# Reading a nanobody interface with thioredoxin

The target is a thioredoxin from Cytophagia, possibly one domain of the full protein: MTPINTTPSTVLILFYQTVGIEQCAVFEQLKAQFSNQAKFIMVEVGHNPEVANSFEINTATLPTIVEINNGKETWRHMGAFETNDMIQHLAGFHGQDMMYA

The starting binder is a nanobody (VHH): QVQLVESGGGLVQAGGSLRLSCAASGNIHNVLPVGWYRQTPGSQRELVATIKAGPNLGAGNTNYVDSVKGRFTISGDNAKNTVYLQMSSLKPEDTAVYYCNLILLDDSGNSLELYWGQGTQVTVSS

The target site combines a helical stretch (Glu50, Val51, Asn53, Ser54, Phe55), neighbouring Glu56, hydrophobic strand residues (Val11, Ile13, Ile41, Ile68) and a charged patch around Lys72 and Glu73. Numbering is sequential along each chain rather than following an antibody scheme.

All structures and outcomes here are computed, not measured, with each effect judged by comparing predicted interfaces. Each variant is made from the best design so far, called the parent.

## 1. L112N and L114V

This pair ranks far worse than the parent, with no reliable predicted pose. In CDR3, Leu112 rests on target Ile41, while Leu114 only grazes target Glu50 and Val51. Polar asparagine plausibly suits Ile41 poorly, but the replacements are not tested separately.

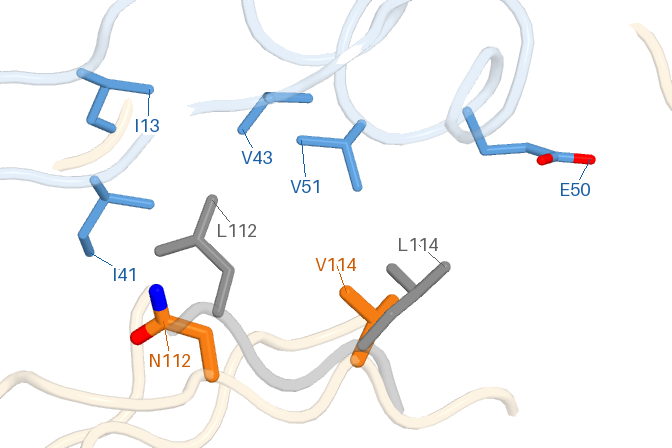
L112N and L114V overlaid on the parent's pose near target Ile41, Glu50 and Val51, with old side chains gray, new ones orange and target residues blue. Only one of the repeated predictions is pictured each time, with dashes for its possible hydrogen bonds; only those that persist from model to model count as bonds in the text.

## 2. P33L and L112Q

Computed binding drops sharply, and the model cannot place the binder confidently. The parent's Pro33, in CDR1, lies against target Ser54 and Phe55. Leucine might crowd that spot, or glutamine might spoil the hydrophobic contact with target Ile41.

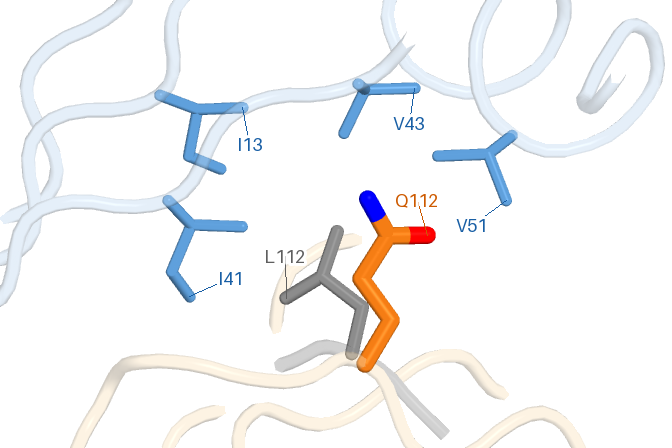
L112Q overlaid on the parent's pose near target Ile13 and Ile41.

## 3. I103F and G109E

Together these CDR3 replacements are expected to hurt badly, leaving the pose uncertain. Ile103 sits against target Val51 and Phe55, where an aromatic ring may not fit. Gly109 brushes target Lys39 and Ile41, and glutamate there could restrict the loop despite complementing the lysine's charge.

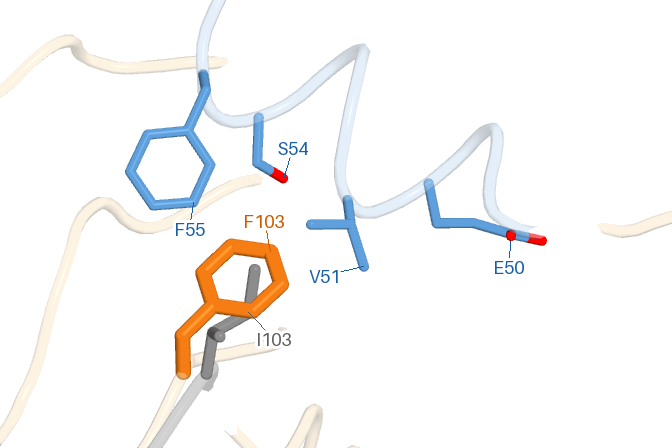
I103F with target Val51, Ser54 and Phe55.

## 4. G109H and L112R

The variant is far inferior by the score and has no dependable pose. Arginine puts a charge where leucine covers target Ile41, which is probably costly. Histidine also adds bulk at binder position 109, so the cause stays ambiguous.

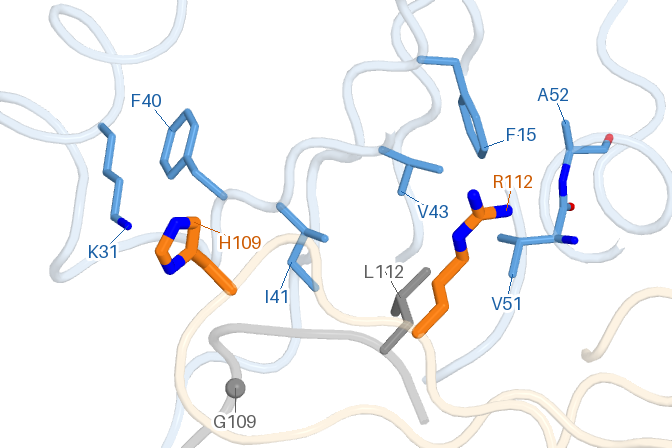
G109H and L112R overlaid on the parent's pose near target Phe40, Ile41 and Val43.

## 5. L32M

This replacement ranks about level with the parent, so it is not kept. In CDR1, Leu32 contacts target Phe55 and Ile68. Methionine retains both and reaches target Val11, suggesting that a flexible hydrophobic chain of similar size does the same job.

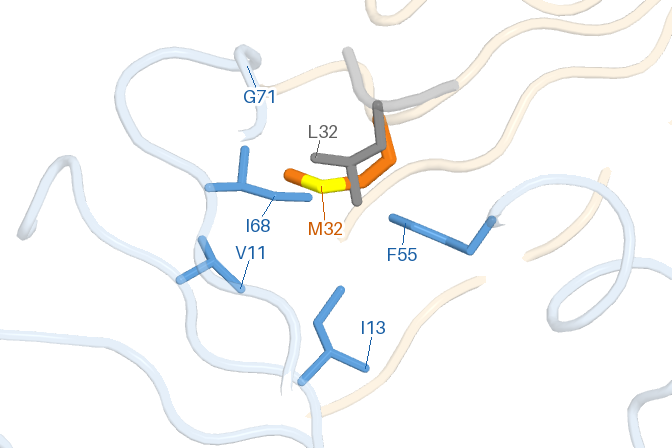
L32M with target Val11, Phe55 and Ile68.

## 6. G54D and N101L

Computed binding goes up, and this variant becomes the parent. In CDR2, Gly54 hardly meets target Gly71 and Lys72, whereas Asp54 settles against Lys72, whose charge it complements. In CDR3, a marginal contact between Asn101 and target Ser54 gives way to Leu101 packing against target Glu50. Binder Leu114 also closes onto target Val51. Either replacement, or both, could supply the gain.

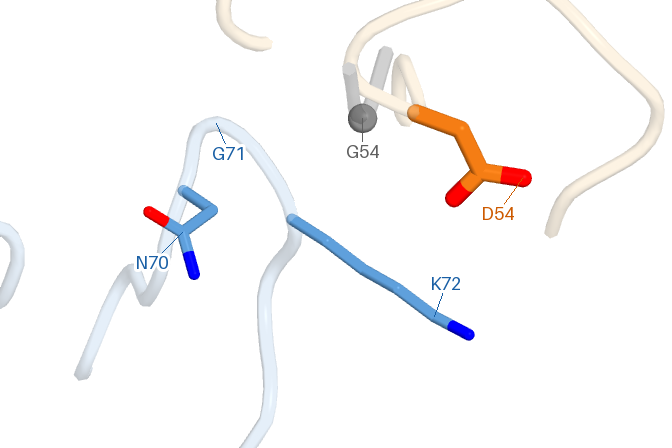
G54D with target Gly71 and Lys72.

## 7. D54Y and L114V

The score is essentially unchanged, and the parent stays. Tyr54 spreads over target Gly71, Lys72 and Glu73, where aspartate contacts only Lys72. Meanwhile, the shorter Val114 nearly loses target Val51, and framework Leu47 leaves target Asn53. Gains and losses may cancel. Tolerance of L114V here points toward L112N as the problem in variant 1, although the parent differs.

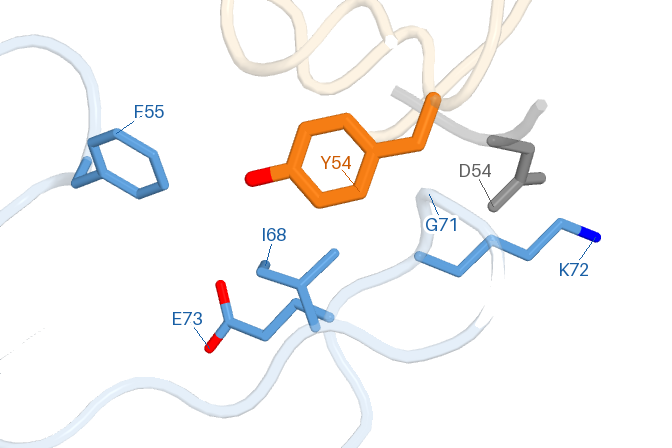
D54Y with target Gly71, Lys72 and Glu73.

## 8. L105K

On its own, L105K ranks far worse, and the predicted pose becomes unreliable. CDR3 Leu105 lies against target Val11. Lysine brings a charged group to this nonpolar contact, and the cost of shielding it from water is a likely explanation.

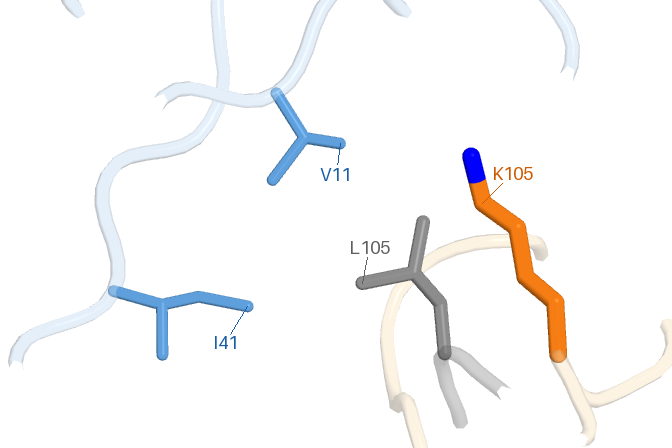
L105K overlaid on the parent's pose near target Val11 and Ile41.

## 9. D54T and P55V

These CDR2 replacements are expected to hurt. Thr54 stays against target Lys72 and forms a backbone-to-backbone hydrogen bond with target Gly71. Val55 skims target Asn70, where proline has no stable contact, and the backbone of binder Ser108 bonds to target Lys39. The added contacts do not explain the decline; the lost negative charge or an altered loop shape might.

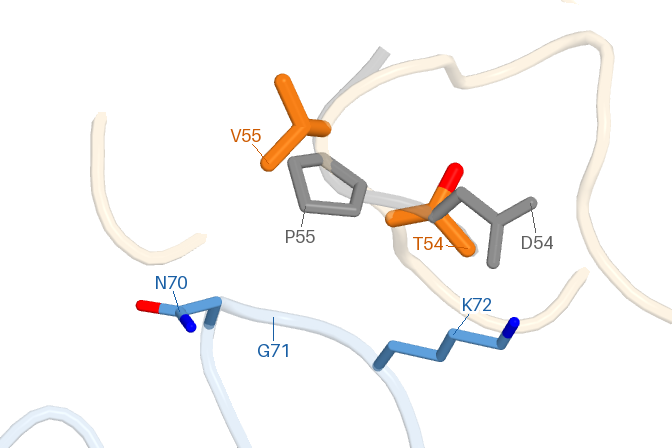
D54T and P55V with target Asn70, Gly71 and Lys72.

## 10. S111R and L112N

Computed binding falls steeply, with no trustworthy pose. In CDR3, Ser111 sits at the edge of target Ile41 and Leu112 covers it, so the pair puts a charge and an amide beside a hydrophobic side chain. Every polar replacement of Leu112 accompanies a large loss, though always with a second change.

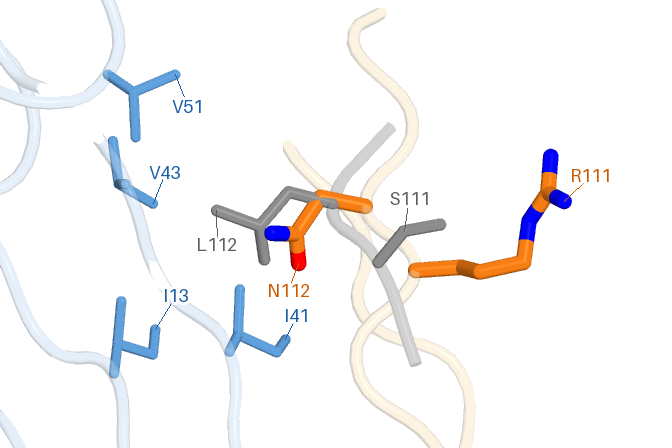
S111R and L112N overlaid on the parent's pose near target Ile13 and Ile41.

## 11. L32G and I103V

The pair is inferior by the score. In this parent, Leu32 contacts target Phe55 and Gly71, and Ile103 contacts target Val51 and Phe55. Both smaller residues merely graze Phe55, and binder Leu47 loses target Asn53. Binder Pro55 gains target Lys72 and Leu112 gains target Ile13, but these apparently cannot offset thinner packing around Phe55.

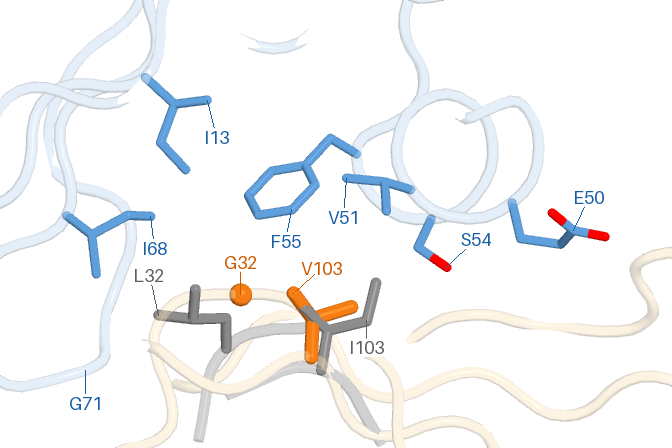
L32G and I103V with target Val51, Phe55 and Gly71.

## 12. P33I

This single replacement ranks better and is carried forward. Ile33 contacts target Ser54 and Phe55, just as proline does. Elsewhere, binder Leu112 gains target Ile13 while Ile103 loses target Val51. The branched side chain may fit the helix more snugly, or removing proline may let CDR1 adjust; the contacts cannot distinguish these explanations.

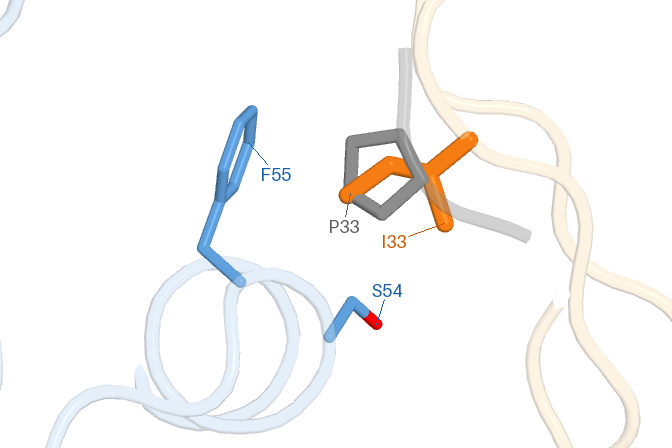
P33I with target Ser54 and Phe55.

## 13. L32W

With tryptophan here, computed binding goes down. Leu32 rests on target Phe55, whereas Trp32 contacts target Val11, Ile13 and Ile68 instead. Binder Leu105 loses Val11 and Leu112 loses Ile13, although Lys52 gains a salt bridge to target Glu56. The large ring seems to displace the CDR3 leucines from their hydrophobic partners.

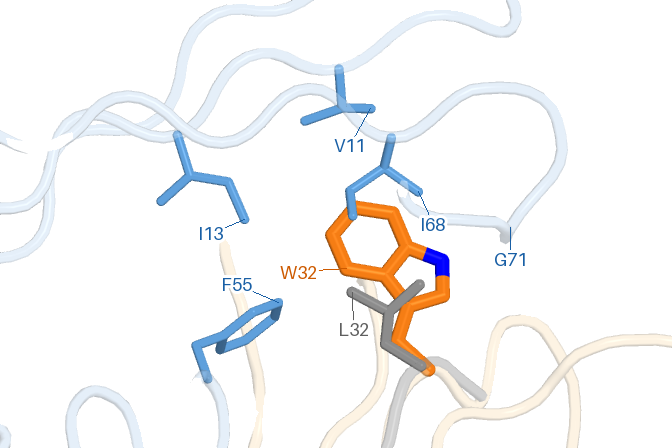
L32W with target Val11, Ile13, Phe55 and Ile68.

## 14. I33Y and S111F

This variant ranks far below the parent and yields no convincing pose. Tyrosine may be too large for the place Ile33 occupies against target Ser54 and Phe55. Phenylalanine could likewise crowd the spot where Ser111 skims target Ile41.

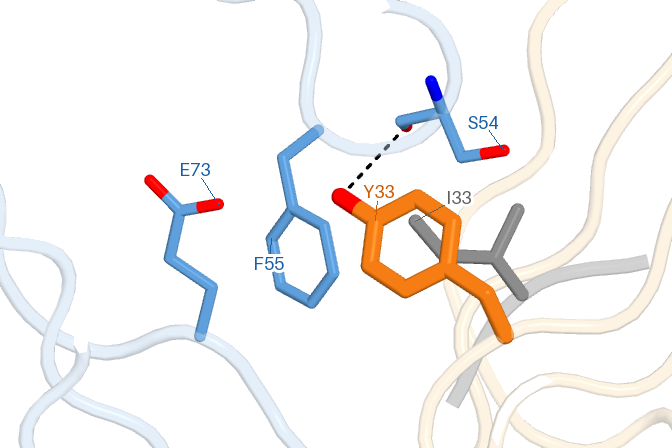
I33Y with target Ser54, Phe55 and Glu73.

## 15. K52G and E113Y

A large loss in binding is predicted, and the pose is uncertain. CDR2 Lys52 forms a salt bridge with target Glu73, despite the like charge of target Arg76 nearby. Glycine removes that bridge. CDR3 Glu113 has no lasting target contact, making K52G the likelier cause, though it is not isolated.

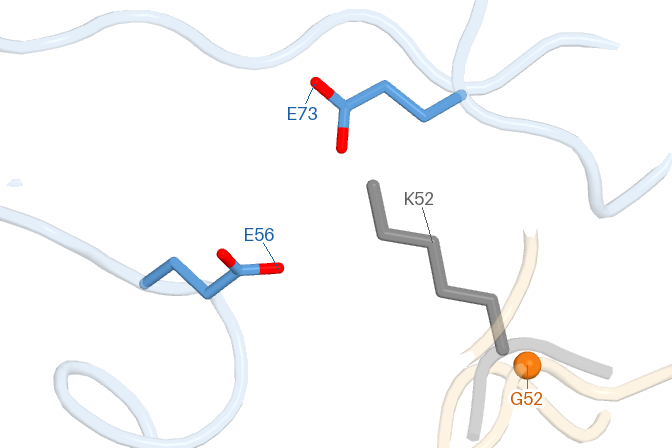
K52G overlaid on the parent's pose near target Glu56 and Glu73.

## 16. N27L and S111V

By the score this pair is far inferior, again without a reliable pose. CDR1 Asn27 has no stable target contact and Ser111 only brushes target Ile41, so the contacts explain little. Arginine, phenylalanine and valine at binder position 111 all accompany large losses, hinting that serine supports the loop's shape.

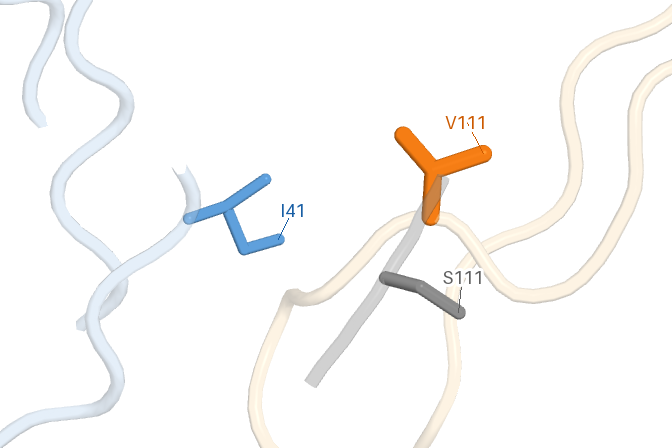
S111V overlaid on the parent's pose near target Ile41.

## 17. P55G and L104R

These replacements are expected to help, and both are kept. Neither CDR2 position 55 nor CDR3 position 104 steadily contacts the target, before or after, so direct contacts do not account for the gain. Glycine may free CDR2, and arginine may suit an exposed position better than leucine.

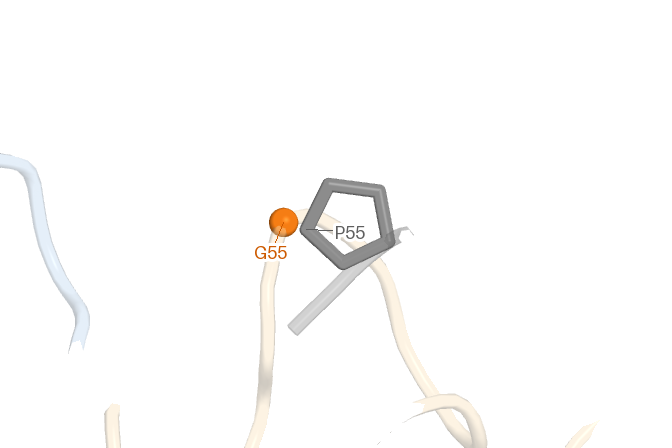
P55G, with no target residue close enough to be drawn.

## The resulting design

The best design overall is variant 17, carrying P33I, G54D, P55G, N101L and L104R: QVQLVESGGGLVQAGGSLRLSCAASGNIHNVLIVGWYRQTPGSQRELVATIKADGNLGAGNTNYVDSVKGRFTISGDNAKNTVYLQMSSLKPEDTAVYYCLLIRLDDSGNSLELYWGQGTQVTVSS

It ranks far better than the start and has a confidently predicted interface. Its Asp54 forms a salt bridge with target Lys72, while Leu101 and Ile103 are no longer among the main contacts.

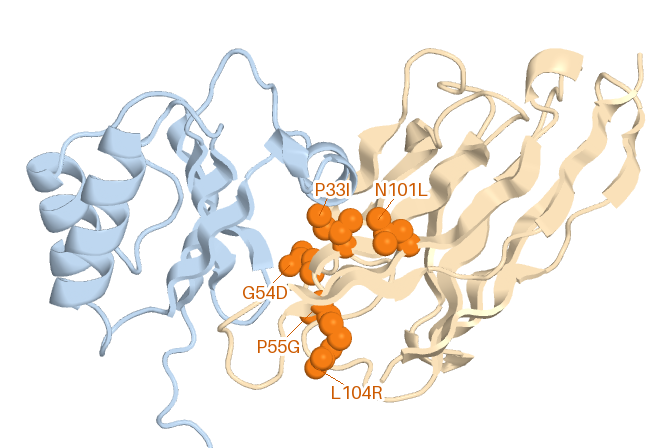
The final complex, with the target pale blue, the binder pale orange and side chains that differ from the start as orange spheres.

## What this target wants

The predictions favor medium-sized hydrophobic side chains over the nonpolar surface. Around target Phe55, that means leucine or methionine at binder position 32 and isoleucine at 33. In CDR3, Leu105 covers target Val11, Leu112 covers Ile13 and Ile41, and Leu114 meets Val51.

At the charged patch, the favored design pairs binder Lys52 with target Glu73 and binder Asp54 with target Lys72, though tyrosine appears tolerable at 54. The framework contributes contacts that no variant tests: Tyr37 hydrogen bonds to the target's Glu50 backbone and Ser54, Trp116 rests on Glu50, and Leu47 on Asn53.

The clearest things to avoid, each tested alone, are lysine at binder position 105 and tryptophan at 32. Paired replacements also argue against polar residues at 112, an aromatic ring at 33 or 103, shrinking 32 and 103 together, and replacing Lys52, Gly109 or Ser111. Extra contacts alone do not ensure better predicted binding, especially when they cost existing hydrophobic packing.